# Shaping a minibinder interface against ribonuclease HII

The target is ribonuclease HII from the Microgenomates group: MKFPNFSEEKKLWRKGIVYVIGVDEVGRGCFAGPVVAAAVIFKKGYKLDGGLLSKINDSKLVAPKLRKILSEEIKRKVLSFAISKVGISTINKIGIGKATQKAMRKCIMATIKRTTNQAKNRSLIFVLADGFHIRYIRGVGLSHQKGIIKGDQKSISIAAASIIAKVYRDKLMKKLNRKYPGYGFSRNKGYGTKYHQKAMRKYGLSDIHRTSFNLNKFL

The starting design is a 67-residue minibinder: RPFTPEELDSYLDRADRYVASDLSAEEQQRGFAELLQEVIDAAAEKDPANPVENDDPDDLYLVLQGL

The two are predicted to dock like this:
């Protein structure tokens, strides 16, 4: 089992990059709900000191309370972070691929704006994205972004972004479960599980179902 | 050769376990990735001319929908 570390970040820091942005998304493949992305910047030269953030690498952190605590610790300790979401109307209009890219671009740009004035120099910025969505991110030069295959297993910055995005979206889906009961959103998070498919057959599609996903086959 | 209803049901059962367990993002993504790779391999064996090209683990349920 591989655990994320700072190897990719350190390579970039040695080349003079100051702001390495890890980005990841959650919910791209769900039948319902928004897609969420998060971006994280650790301070250049950040060192894990055996505290809670050292557990980003520990896949055995399965307790929901600990994941929420880890997400809050990440937000507290990083130089900058941002979360973005793209809703169902946009997903249905432009498709999940473009919607996911939009969510990632939004949180990347927001983390840049929240960083100090030194981040205005784009030559000091580099984006590390999960390689499953290796697409050009507008607003960041092509030579200043890299897709990493299984990036959440290799880059701590991507892994931290993944944790933040997951915790945020899971909480959102719990709220949506109360508004749209019967689909199982608190447990299935909008994925097309058997329970979710059965609920779609019984209740039809809700306002938060992604109609662009050809879900009528389940009705 | 298309996937049978029994094969699709089995894949769904396995996928559902990763969702129902309330795993971390990393654990869920790894489980999805492993299962998706099995689906990709099986599709290539069944019909080499029409491979499953989507290898994004977060799209697992979309891939299963299309089988």
């Amino acid at each position: 089992m591989k655990f994320p570390n700072f190897s990719e970040e350190k390579k970039l820091w040695r080349k003079g990059i100051v702001y390495v942005i890890g980005v990841d998304e959650v919910g791209r493949g769900c039948f319902a709900g928004p897609v969420v992305a998060a971006a994280v910047i650790f301070k250049k030269g950040y060192k894990l000191d055996g505290g809670l953030l050292s557990k980003i690498n520990d896949s055995k952190l399965v307790a929901p309370k600990l994941r929420k605590i880890l997400s809050e610790e990440i937000k507290r300790k990083v130089l900058s972070f941002a979360i973005s979401k793209v809703g169902i109307s946009t997903i249905n209009k432009i498709g999940i691929g473009k919607a996911t890219q939009k969510a990632m671009r939004k949180c990347i740009m927001a983390t840049i704006k929240r960083t100090t004035n030194q981040a205005k120099n784009r030559s000091l910025i580099f984006v590390l994205a999960d390689g499953f969505h290796i697409r050009y991110i507008r607003g960041v030069g092509l030579s200043h972004q890299k897709g990493i295959i299984k990036g959440d297993q290799k880059s701590i910055s991507i892994a931290a972004a993944s944790i933040i995005a997951k915790v945020y979206r899971d909480k959102l889906m719990k709220k949506l479960n109360r508004k749209y009961p019967g689909y199982g959103f608190s447990r299935n998070k909008g994925y097309g599980t058997k329970y979710h498919q059965k609920a779609m057959r019984k209740y039809g599609l809700s306002d938060i179902h992604r109609t662009s996903f050809n879900l009528n086959k389940f009705l | 050769r298309p996937f049978t209803p029994e094969e699709l049901d089995s894949y769904l059962d396995r996928a559902d376990r990763y969702v129902a367990s309330d795993l971390s993002a990393e654990e869920q993504q790894r489980g999805f990735a492993e299962l998706l790779q099995e689906v990709i391999d099986a599709a290539a064996e069944k019909d080499p001319a029409n491979p499953v090209e989507n290898d994004d683990p977060d799209d697992l349920y979309l891939v299963l929908q299309g089988l």

The site extends across several helices and loops of the target. Binder helix 1 lies along target N188, Y191, T193 and K194, while the following loop and helix 2 reach target S59, P64, R67 and K166. A later binder loop faces target R28, F132 and H133, and helix 3 rests against target F31, Y191 and the stretch from F213 to F218.

All structures and binding outcomes here are computed, and none is measured. Each variant is built from, and compared with, the best design so far, called the working design.

## The target surface from R187 to T193

Following Y61M, the complex with the target is predicted to be less stable. Binder Y61, in helix 3, lies against target F31, Y191, G192 and T193. A flexible methionine probably cannot replace the broad face of the ring, although the variant cannot be placed reliably enough to show its contacts. The starting design remains the working design.

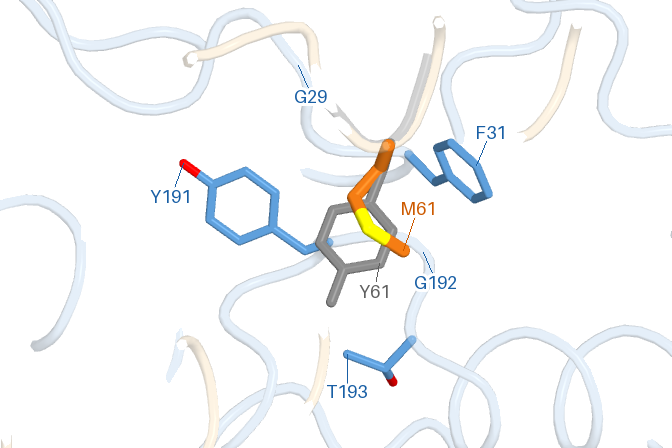
Y61M is laid onto the earlier design's pose, with the old side chain in gray, the new one in orange, and target G29, F31, Y191, G192 and T193 in blue. These views use one predicted model apiece and draw its polar contacts as dashes; the text counts only contacts that most of the models share.

As a result of A20E/E26A, predicted affinity increases sharply. Binder A20, in helix 1, has no consistent partner, whereas E20 lies against target R187 and forms a salt bridge with it. Position 26, in helix 2, only grazes the target before and after, and binder V19 loses its contact with target T193. The new charge pair is the likeliest explanation, but this variant cannot separate the two substitutions. Both enter the working design.

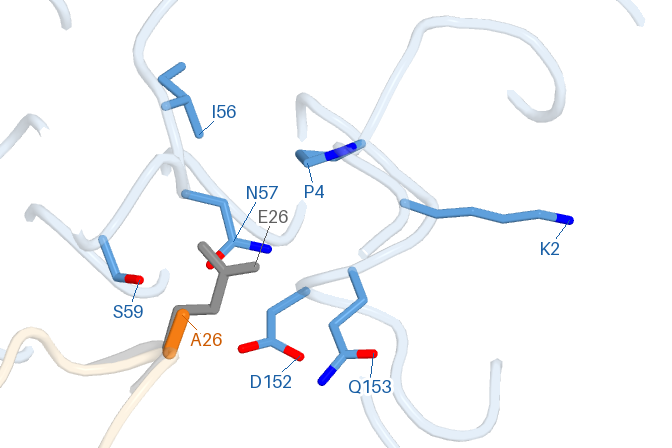
E26A is shown with nearby target residues, including K2, N57, D152 and Q153.

The computed affinity of the E20W variant, set against the working design, comes out far behind. Tryptophan gives up the salt bridge to target R187 and finds no lasting contact in return. Binder V19 regains target T193, but binder R30 and Q65 lose target M1 and F31, respectively. Bulk appears to be no substitute for negative charge here, and E20 stays.

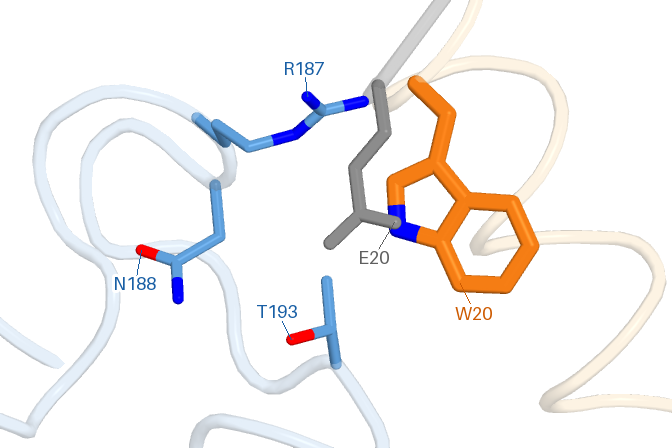
E20W is shown beside target R187, N188 and T193.

## Helix 1 and the contacts around target R28 and G29

With E20D/L62E, affinity for the target is expected to decrease steeply. Aspartate keeps the charge of binder E20 but has less reach toward target R187. In helix 3, binder L62 sits against target G29 and F213, nonpolar surroundings in which a carboxylate would be poorly compensated for shedding water. Either substitution could be responsible, and the variant has no dependable binding geometry to distinguish them. Neither is kept.

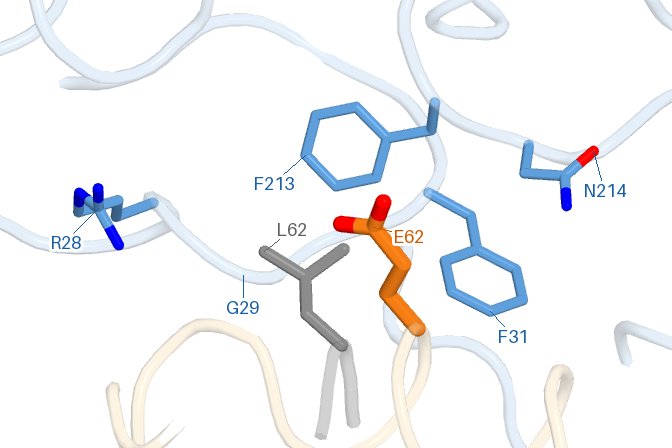
L62E is shown among target R28, G29, F31, F213 and N214.

Following D9Y/D59E, the modelled complex is much less stable. Both original residues form salt bridges: binder D9, in helix 1, with target K194, and binder D59, in the loop before helix 3, with target R28. Tyrosine removes the first charge, and glutamate carries the second farther from the backbone. The variant's placement is uncertain, so disruption of either pair is only an inference. Both aspartates remain.

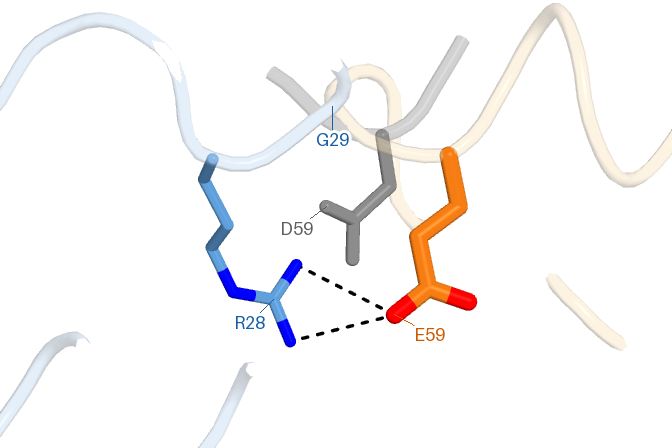
D59E is shown next to target R28 and G29.

As a result of S24D/D58A, computed affinity increases. Both positions lie in binder loops. D58 holds its negative charge close to that of target E25, and alanine removes this pairing while resting against target R28. S24 contacts target R67, whereas D24 only brushes target R67 and K166, and neighbouring binder A25 gains a contact with target S162. Relief of repulsion is a plausible cause, though an acid near two basic residues may also help. The working design takes both substitutions.

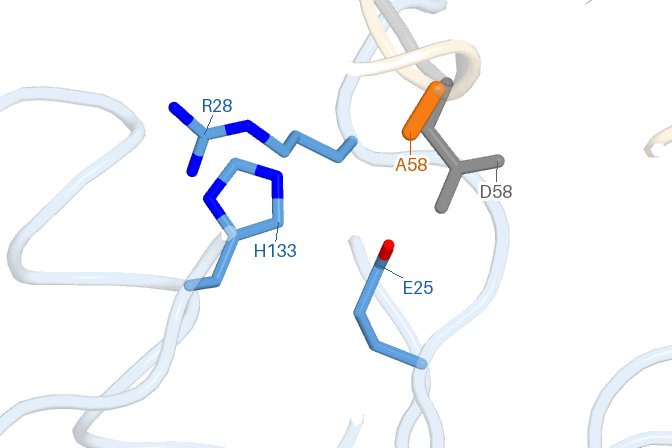
D58A is shown with target E25, R28 and H133.

## The binder's helix faces and connecting loops

Set against the working design, D16M/Y61F comes out far behind in predicted affinity. Binder D16, in helix 1, touches target T193 and hydrogen-bonds to the backbone of target K194, a role for which methionine is poorly suited. Phenylalanine keeps the ring that binder Y61 lays against target Y191, G192 and T193, but lacks the hydroxyl. No reliable bound arrangement emerges, so the cost cannot be assigned to either substitution, and both are dropped.

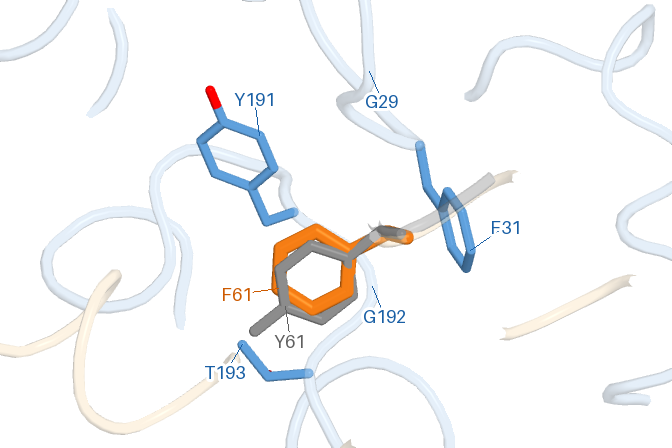
Y61F is laid onto the earlier design's pose near target F31, Y191, G192 and T193.

With E20A, affinity for the target is expected to fall sharply. Alanine cannot reach target R187, so the salt bridge disappears, and binder A25 also loses its contact with target S162. Because this reversal leaves A26 in place, it isolates position 20 and shows that the glutamate makes a large predicted contribution of its own. E20 is retained.

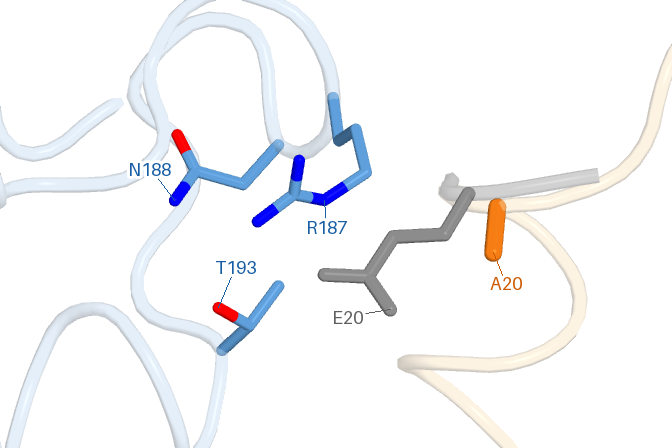
E20A is shown beside target R187, N188 and T193.

Following D22W/F32R, the complex is predicted to be far less stable. Binder D22, in the loop after helix 1, touches target P64 and holds target R67 through a salt bridge and a backbone hydrogen bond. Binder F32, in helix 2, leans on target Y191. The variant takes a charge away from a basic partner and adds one at an aromatic contact. Either could be costly, but the new contacts cannot be determined. The working design is unchanged.

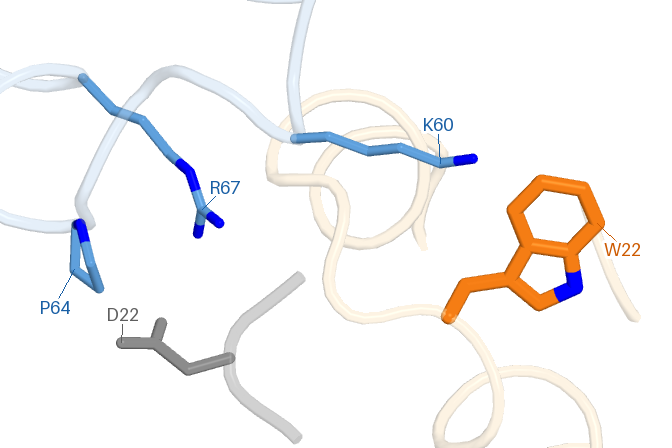
D22W is overlaid on the earlier design's pose with target K60, P64 and R67.

As a result of A25T/Y61F, predicted affinity decreases greatly. Binder A25, in helix 2, fits against target S162 and K166, where a branched threonine may be awkward, and binder Y61 again loses its hydroxyl beside target Y191. Neither variant containing Y61F settles into a trustworthy pose. This casts suspicion on phenylalanine, but it is never tested alone, and the contacts reveal no specific role for the hydroxyl. Neither substitution is adopted.

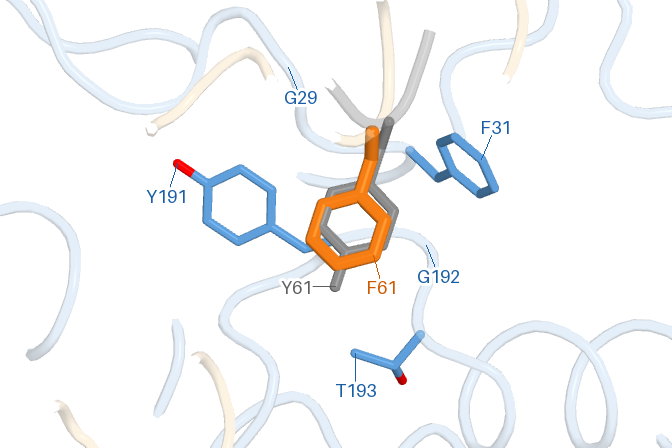
Y61F is shown among target G29, F31, Y191, G192 and T193.

The modelled affinity of the D56W variant comes out far behind that of the working design. Binder D56, in the loop before helix 3, hydrogen-bonds to target H133 at this stage. A large indole would probably forfeit that bond and might crowd the loop, although its actual position is unresolved. D56 stays.

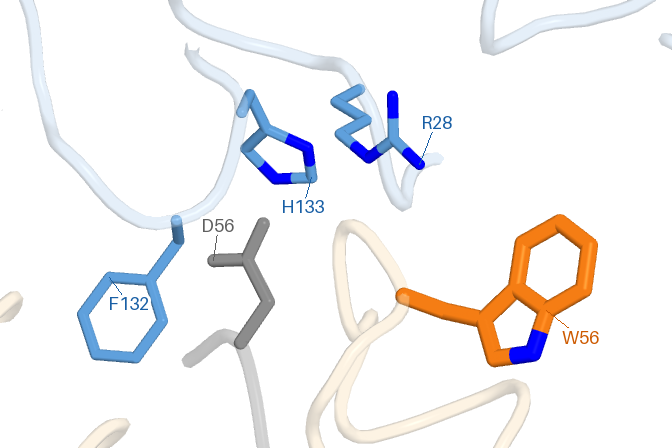
D56W is laid onto the earlier design's pose beside target R28, F132 and H133.

## Helix 3 and the target's C-terminal segment

With Q65T, affinity for the target is expected to increase. Binder Q65 contacts target F31, K217 and F218 and hydrogen-bonds to the backbone of target F213 and N214. The shorter threonine gives up those bonds, but still touches F31 and F218 and keeps a backbone hydrogen bond to K217. Meanwhile, binder L67 comes to rest on target F31, F213 and N214. The smaller side chain may make room for this leucine, trading polar bonds for nonpolar packing. T65 joins the working design.

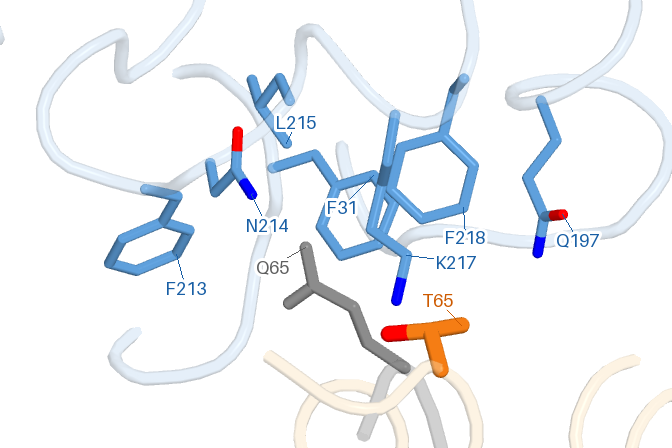
Q65T is shown with target residues including F31, F213, N214, K217 and F218.

## Packing along binder helices 1 and 2

Following A25T/A26Y, the computed complex is less stable. Binder A26 only skims target D152, whereas Y26 contacts target P4 and A159 and hydrogen-bonds to the backbone of target I56. Binder L62 also gains target F31. However, T25 has only a glancing hold on target S162 and K166, binder D24 loses packing against target R67, and binder A58 loses its backbone hydrogen bond with target G29. The losses apparently outweigh the gains, and both alanines remain.

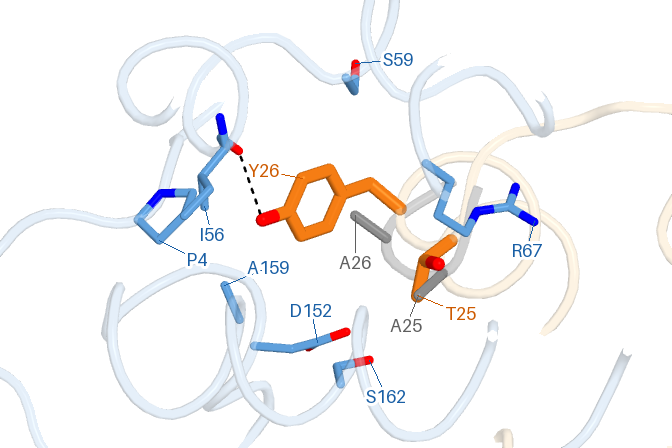
A25T/A26Y is shown with target residues including P4, I56, R67, A159 and S162.

As a result of R30L, predicted affinity drops steeply. Binder R30, in helix 2, lies against target M1, which leucine scarcely reaches, while binder E27 gains a contact with target S59. These small changes do not account for so large an effect. The working design keeps R30.

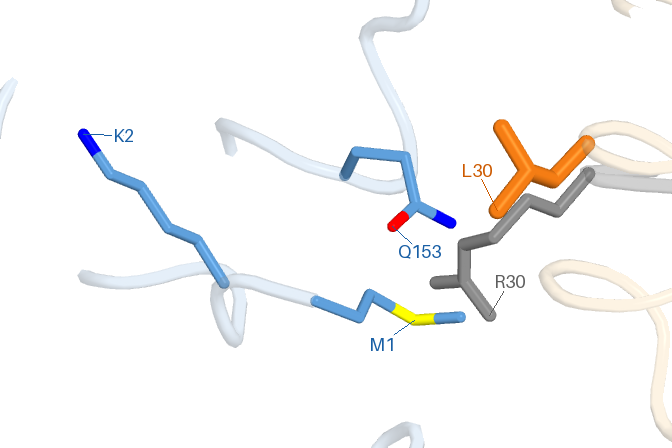
R30L is shown near target M1, K2 and Q153.

The predicted affinity of L12R/A25G, set against the working design, comes out far behind. Binder L12, in helix 1, rests on target K194, so arginine would bring like charges together. Glycine removes the methyl group that binder A25 presents to target S162 and K166, and it also tends to destabilize helices. Without a credible bound structure, both explanations remain tentative. Neither substitution is carried forward.

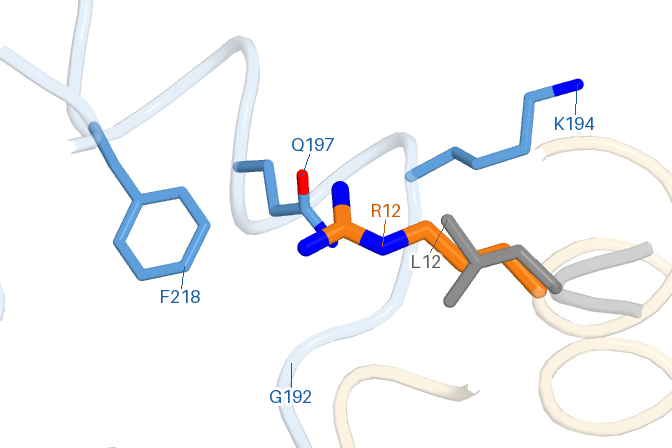
L12R is overlaid on the earlier design's pose with target G192, K194, Q197 and F218.

## The interface as a whole

The best design overall carries A20E/S24D/E26A/D58A/Q65T. Its interface is modelled with confidence, and its predicted binding is far better than that of the starting design.

Its sequence is: RPFTPEELDSYLDRADRYVESDLDAAEQQRGFAELLQEVIDAAAEKDPANPVENDDPADLYLVLTGL

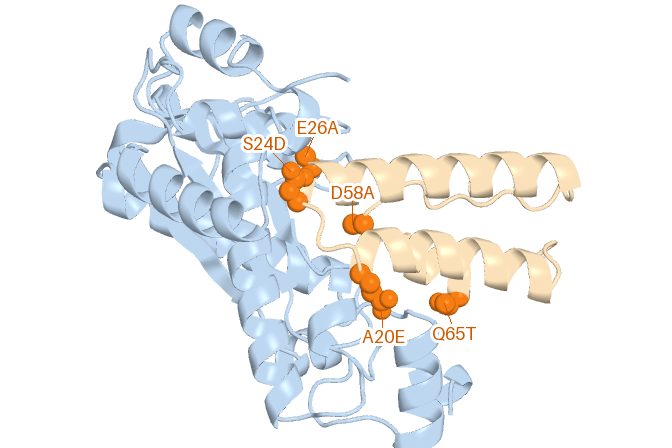
The whole complex is shown with the target in pale blue, the binder in pale orange, and the side chains that differ from the start as orange spheres.

The predictions favor acidic binder side chains opposite the target's basic ones. The clearest case is binder E20 at target R187, where neither alanine nor tryptophan serves. Binder D9 and D13 likewise pair with target K194, D22 with target R67, and D59 with target R28, though none is tested alone. Near the target's acidic E25, the favored design instead has a small, neutral residue at binder position 58, introduced together with D24.

For packing, the predictions favor tyrosine at binder position 61 and a compact threonine at 65, with L62 and L67 covering target F213. They also favor keeping binder R30 and D56 and, on the weaker evidence of paired substitutions, L12, D16, F32 and the small A25. The changes to avoid are those that break a charge pair, put charge into a nonpolar contact, or add bulk at the expense of contacts already in place.